The target was a bacterial Gcp-like domain-containing protein: MHLFLDSTNNTQVIIRLGDKEFVNHVDSPRNQDVFGFLLSCLAQENLKQEDITEVEVNPGPGSFTGTRIGVTIANALGFALGIPVNGQKNPVEPIYSSPPSISSQKKV

The starting binder was a nanobody, numbered sequentially rather than by an antibody scheme: QVQLVESGGGLVQAGGSLRLSCAASGSTSNILYVGWYRQAPGKQRELVAVIAFFRGTRYADSVEGRSTISSDNAKNTVYLQLSSLKPEDTAVYYCNALSVSIDSGDGGADYWGQGTQVTVSS

A model of the two together, with the target as the first chain:
Amino acid sequence: MHLFLDSTNNTQVIIRLGDKEFVNHVDSPRNQDVFGFLLSCLAQENLKQEDITEVEVNPGPGSFTGTRIGVTIANALGFALGIPVNGQKNPVEPIYSSPPSISSQKKV
Amino acid sequence: QVQLVESGGGLVQAGGSLRLSCAASGSTSNILYVGWYRQAPGKQRELVAVIAFFRGTRYADSVEGRSTISSDNAKNTVYLQLSSLKPEDTAVYYCNALSVSIDSGDGGADYWGQGTQVTVSS
């Protein structure tokens, strides 16, 4: 199953699980509005994380915080499941309006 | 923040088994994954196994088939079951968690436990 995640917009979080799309309408999305929303979408569809075989994330440009949250979640899934993110083995780098801080992600 | 406490290490004969525990406390709702790493004397820290908060698992080649990572969400605890242990498995085993936090300024925060010693005698 293909997972798509877009949290680059300050007014919404978009998740697609295969052919189904879910939108969480919020102002300035936070961790719970992205990660918690993903968990609820999986639960609603009776899916497990192991059902995810491909991850796609919108790397930006967009909101500084929202983009970082989405890219971090996508990269963590790719790392933990051993699957590509945006078709690549290496972590996706977010595109910001200002320079990013160093991520604390671990490589295998 | 998140605190991690490892337990379950010790001395075991080759061919034996151990179960390591990593208890998480604090702000645990944003943990994306928990990983077990090990570091033998004079070597770099290496990944052993990782479990996504959503139960996806992955193992290093060196322990695949001889280890199982699992979680007990009610206890906020992740386990690493090691079996068919070899002297080469002797190391300090560390628990690691990656959490997503807006306040970190980098989109994620990395937490480590103190480590637990595993010693496998021949």

The site was a largely helical, hydrophobic surface including target F35, L39, I69, I73, A76, F79 and A80. All three binder CDR loops met it, along with framework L47. Every structure and binding effect here was computed, and none was measured. Each candidate was built from and compared with the incumbent, the best design so far.

The first candidate was I102S+D106V, in CDR3. I102 rested on target T65 and I69, while D106 grazed R68, T72 and S103. Computed binding was about unchanged, and the starting design stayed. S102 made no lasting contact, but V106 met target T65 and formed a backbone hydrogen bond to R68, perhaps offsetting the loss.

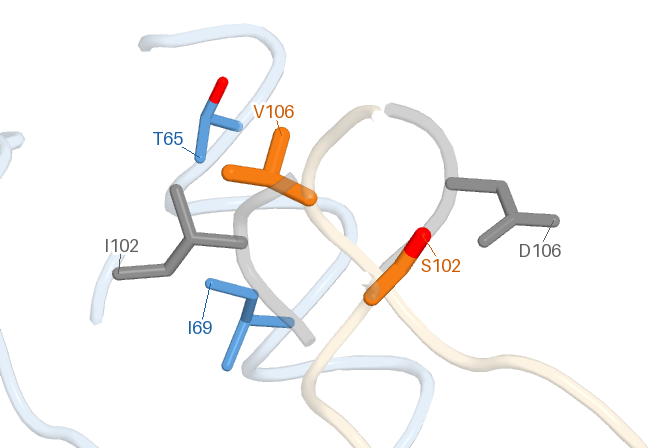
I102S+D106V near target T65 and I69, with old side chains gray, new ones orange and target residues blue. The close-ups each come from a single predicted structure, whose polar contacts are dashed; the text follows the consensus of the predictions, so the two can differ.

V50Q+D110E changed a CDR2 valine lying against target F79 and A80, and a CDR3 aspartate with no regular partner. The candidate was predicted to bind far more weakly and was dropped. It could not be placed reliably on the target, but a polar amide plausibly suited that nonpolar patch poorly.

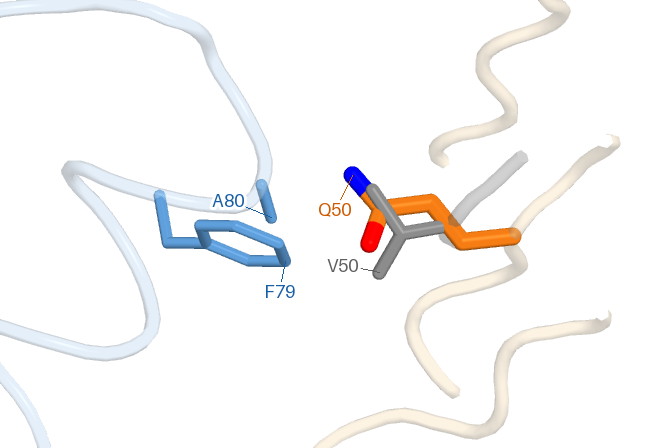
V50Q beside target F79 and A80.

In CDR2, G56S+R58Q replaced a glycine whose backbone hydrogen-bonded to target E50 and an arginine that bonded to the backbone of target F79. Computed binding went down sharply, and neither substitution was kept. No dependable complex emerged, though the shorter glutamine may have lacked arginine's reach.

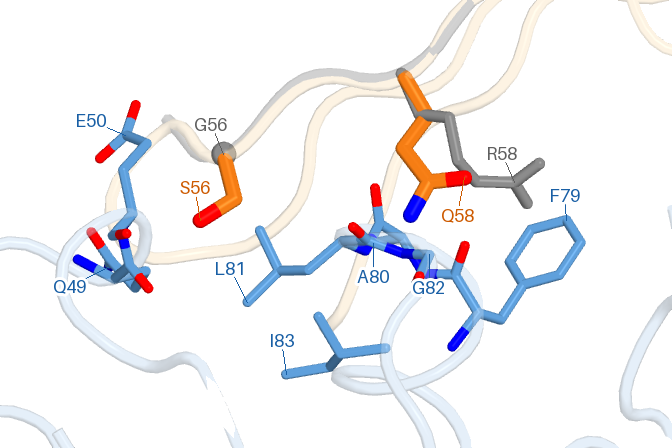
G56S+R58Q overlaid on the earlier complex, near target E50 and F79.

R58S+D110N again altered the arginine bonded to target F79, along with the unengaged D110. The pair was expected to hurt greatly and was discarded. Its placement was uncertain, but the two candidates altering R58 together suggested that its hydrogen bond mattered.

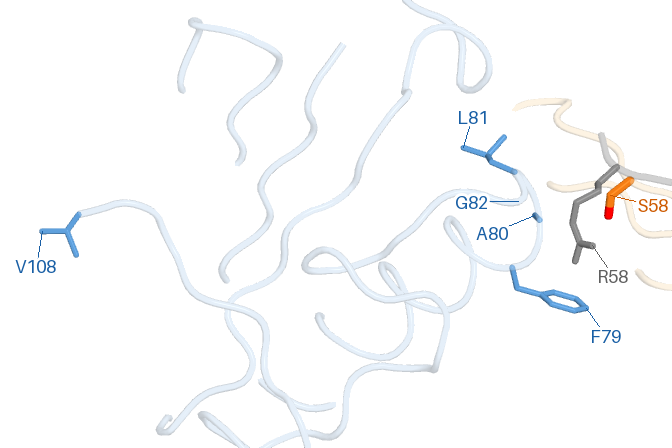
R58S near target F79, A80 and L81.

L98T+D106Y involved two lightly engaged CDR3 residues, L98 near target A76 and D106 near target R68, T72 and S103. Computed binding fell steeply, so the incumbent stood. No reliable arrangement was found, and the faint original contacts did not explain the loss.

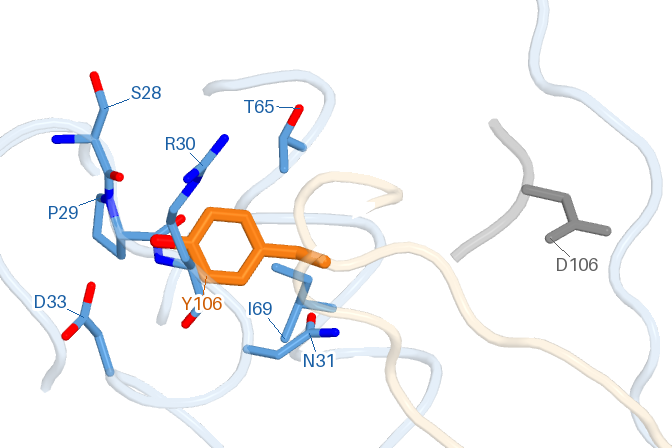
D106Y overlaid on the earlier complex, near target N31, T65 and I69.

R55G+G108D removed a CDR2 side chain that brushed target E50 and added one in CDR3, where glycine skimmed target T72. This candidate was predicted to bind far more tightly and became the incumbent. D108 formed a salt bridge with target R68, and both touched and hydrogen-bonded to T72, while G55 grazed target Q49.

The binder also shifted. Its F53 gained target L42 and L77, its F54 left L39 and gained K48, and its I102 left T65. The charge pair may have helped, or a flexible glycine may have let the neighboring aromatic rings settle better, but the effects could not be separated.

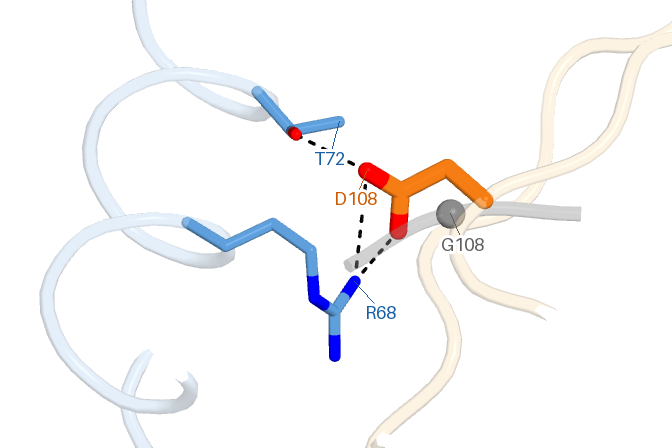
G108D with target R68 and T72.

Next came T57W+V100L. T57 in CDR2 just reached target A80, and V100 in CDR3 sat against I69 and T72. Computed binding held about level, so neither was adopted. W57 met target Q49, and L100 added F35 and I73. Other contacts came and went, with binder L47 losing target F79, so the extra bulk apparently redistributed the packing.

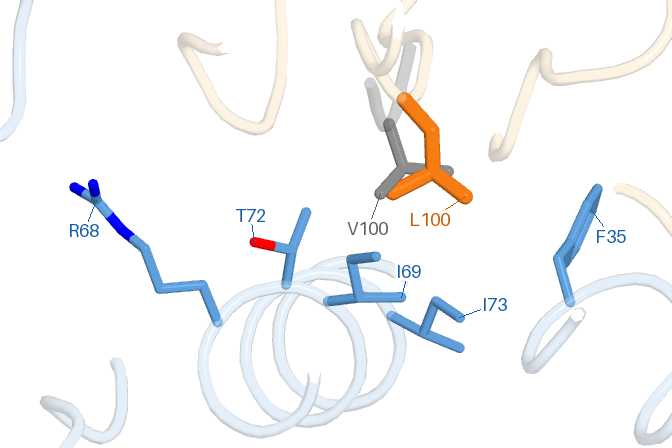
V100L among target F35, I69, T72 and I73.

F54N+G56Y altered CDR2, where F54 nestled among target K48, Q49, I52 and L77, and G56 now only brushed Q49 and L81. The candidate was predicted to bind much more weakly and was set aside. Its geometry was unresolved, leaving lost aromatic packing and crowding by tyrosine as possible causes.

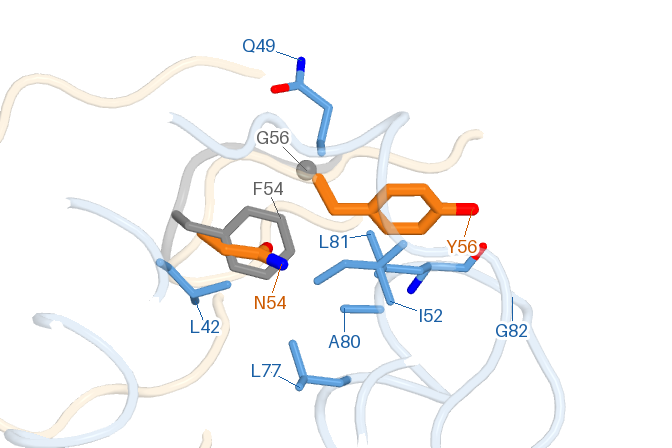
F54N+G56Y overlaid on the earlier complex, near target Q49, I52, L77 and L81.

F54G+V100A trimmed both that ring and the valine on target I69 and T72. Computed binding went far down, and the incumbent remained. G54 made only a backbone hydrogen bond to target Q49, A100 lay against F35 and I73, and binder S101 lost its backbone bond to target R68. The small replacements probably covered too little hydrophobic surface.

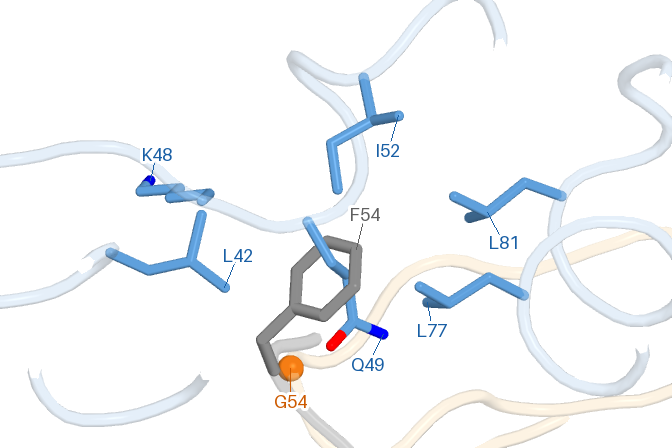
F54G near target K48, Q49, I52 and L77.

F54D+D108G exchanged the same ring for an acid and reverted the aspartate paired with target R68 and T72. The combination was expected to hurt severely and was rejected. No trustworthy complex resulted, though a charge beside nonpolar target I52 and L77 would likely be costly to bury.

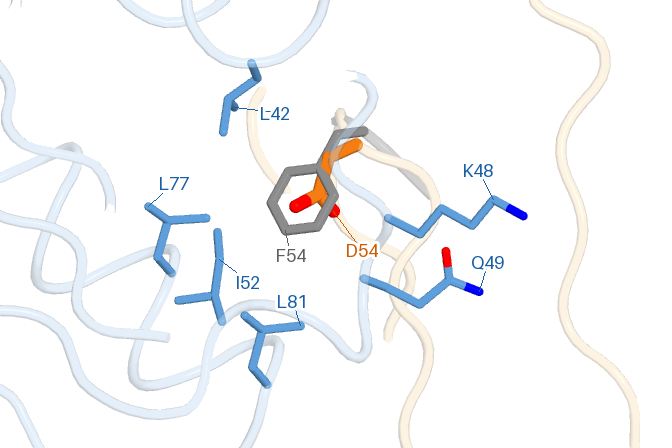
F54D overlaid on the earlier complex, near target K48, I52 and L77.

G105P+D108G combined that reversion, at the contact with target R68 and T72, with proline at a CDR3 position that had no steady partner. Computed binding went up, making this the incumbent. P105 lightly touched target F64, R68 and Y96, and G108 grazed T72. The backbones of binder I102 and S104 gained hydrogen bonds to target R68, and binder V100 gained I73, although binder L32 lost T72 and V50 lost F79.

Proline restricts backbone motion and may have favored a loop shape suited to target R68. The salt bridge was evidently dispensable in this setting.

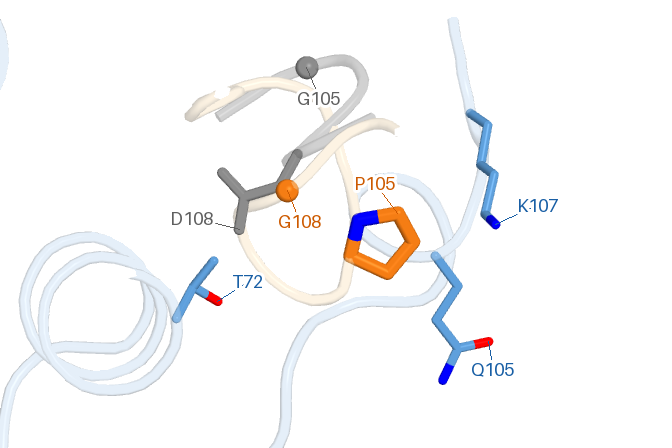
G105P+D108G with target T72, Q105 and K107, the old binder overlaid on the new complex.

L32A+P105G shortened a CDR1 leucine lying on target F35, I73 and A76, and removed the proline near target R68. The candidate was predicted to bind far more weakly and was not kept. A32 retained only target F35, and binder F53 lost L42 and L77, although G105 made a backbone bond to target R68. Thinner packing, a looser loop or both could have been responsible.

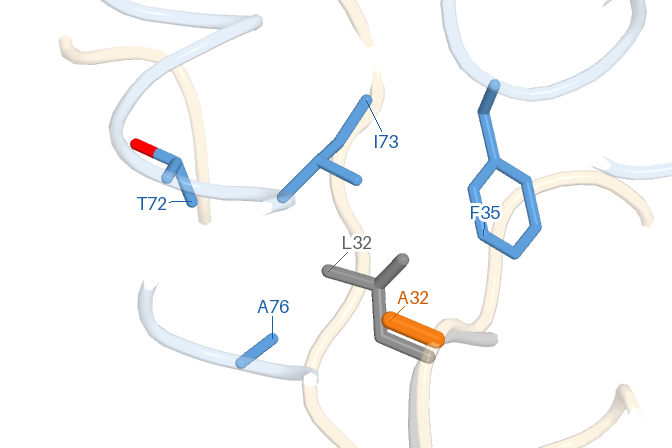
L32A beside target F35, I73 and A76.

F54V+G107S changed the ring now contacting target L42, K48, Q49, I52 and L77, plus a CDR3 glycine skimming R68, I69 and T72. Computed binding went down, leaving the incumbent in place. V54 reached only target Q49, while S107 settled against R68 and I69. Valine, though hydrophobic, seemed too short to replace the ring.

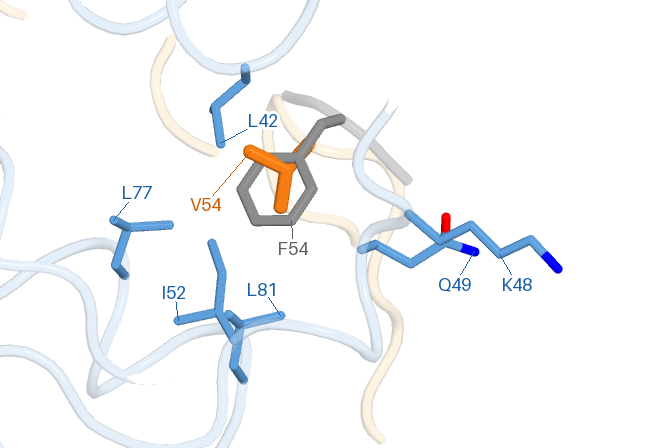
F54V near target L42, Q49, I52 and L77.

L32G+F54Y removed the side chain on target F35, I73 and A76 and added a hydroxyl to the ring by target I52 and L77. The pair was expected to hurt badly and was abandoned. With no credible placement, the cause was unclear. Losing leucine might have sufficed, so tyrosine could not be judged alone.

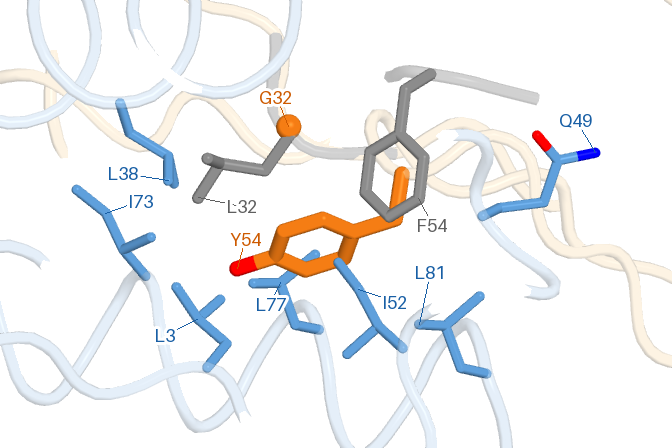
L32G+F54Y overlaid on the earlier complex, near target I52, I73 and L77.

V50Y+R58S enlarged the valine against target A80 and shortened the arginine bonded to target F79. Computed binding dropped greatly, and both were discarded. The binding geometry was uncertain, but tyrosine may have crowded the helix while serine fell short of its backbone.

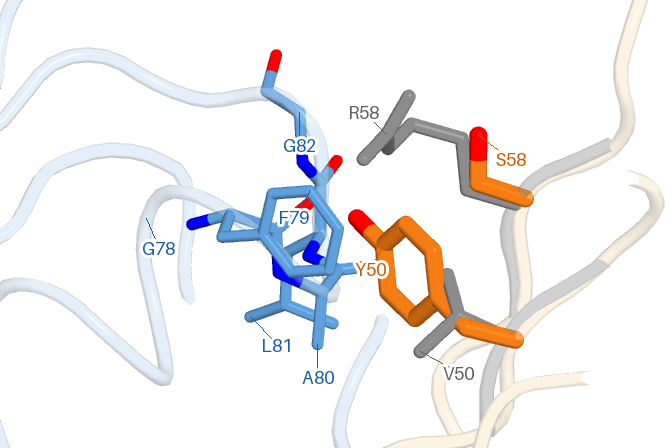
V50Y+R58S overlaid on the earlier complex, near target F79 and A80.

L32R+G55D put charges in place of the leucine on target F35, I73 and A76 and the glycine near target Q49. The candidate was predicted to bind far more weakly and was rejected. It found no convincing fit, and arginine plausibly clashed with the nonpolar surface that leucine had covered.

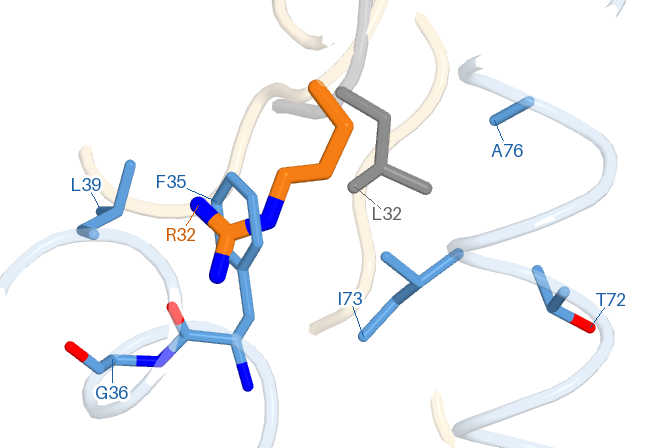
L32R overlaid on the earlier complex, near target F35, I73 and A76.

The best design carried R55G+G105P and was predicted to bind far more tightly than the start, with a confidently modelled interface: QVQLVESGGGLVQAGGSLRLSCAASGSTSNILYVGWYRQAPGKQRELVAVIAFFGGTRYADSVEGRSTISSDNAKNTVYLQLSSLKPEDTAVYYCNALSVSIDSPDGGADYWGQGTQVTVSS

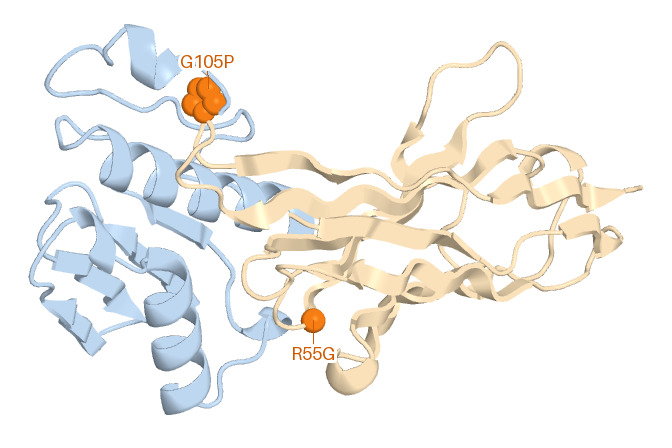
The final complex, with the target pale blue, the binder pale orange and the changes R55G+G105P as orange spheres.

The predictions favored a binder that covered this target's helices with well-fitted hydrophobic side chains: leucine at 32 on target F35, I73 and A76, phenylalanines at 53 and 54 around target L42 and L77, and a compact valine at 50 on target A80. Binder Y33 and L47 lay against target F79, whose backbone the long R58 reached. In CDR3, they favored valine or leucine at 100 and backbone hydrogen bonds to target R68 and T72. Glycine at 55 and proline at 105 probably contributed through loop shape.

Candidates that shrank or charged binder 32 or 54, shortened R58, or put polar or bulky residues at 50 all had weaker predicted binding. Because substitutions came in pairs, these recurring patterns are firmer guides to what to avoid than any single candidate.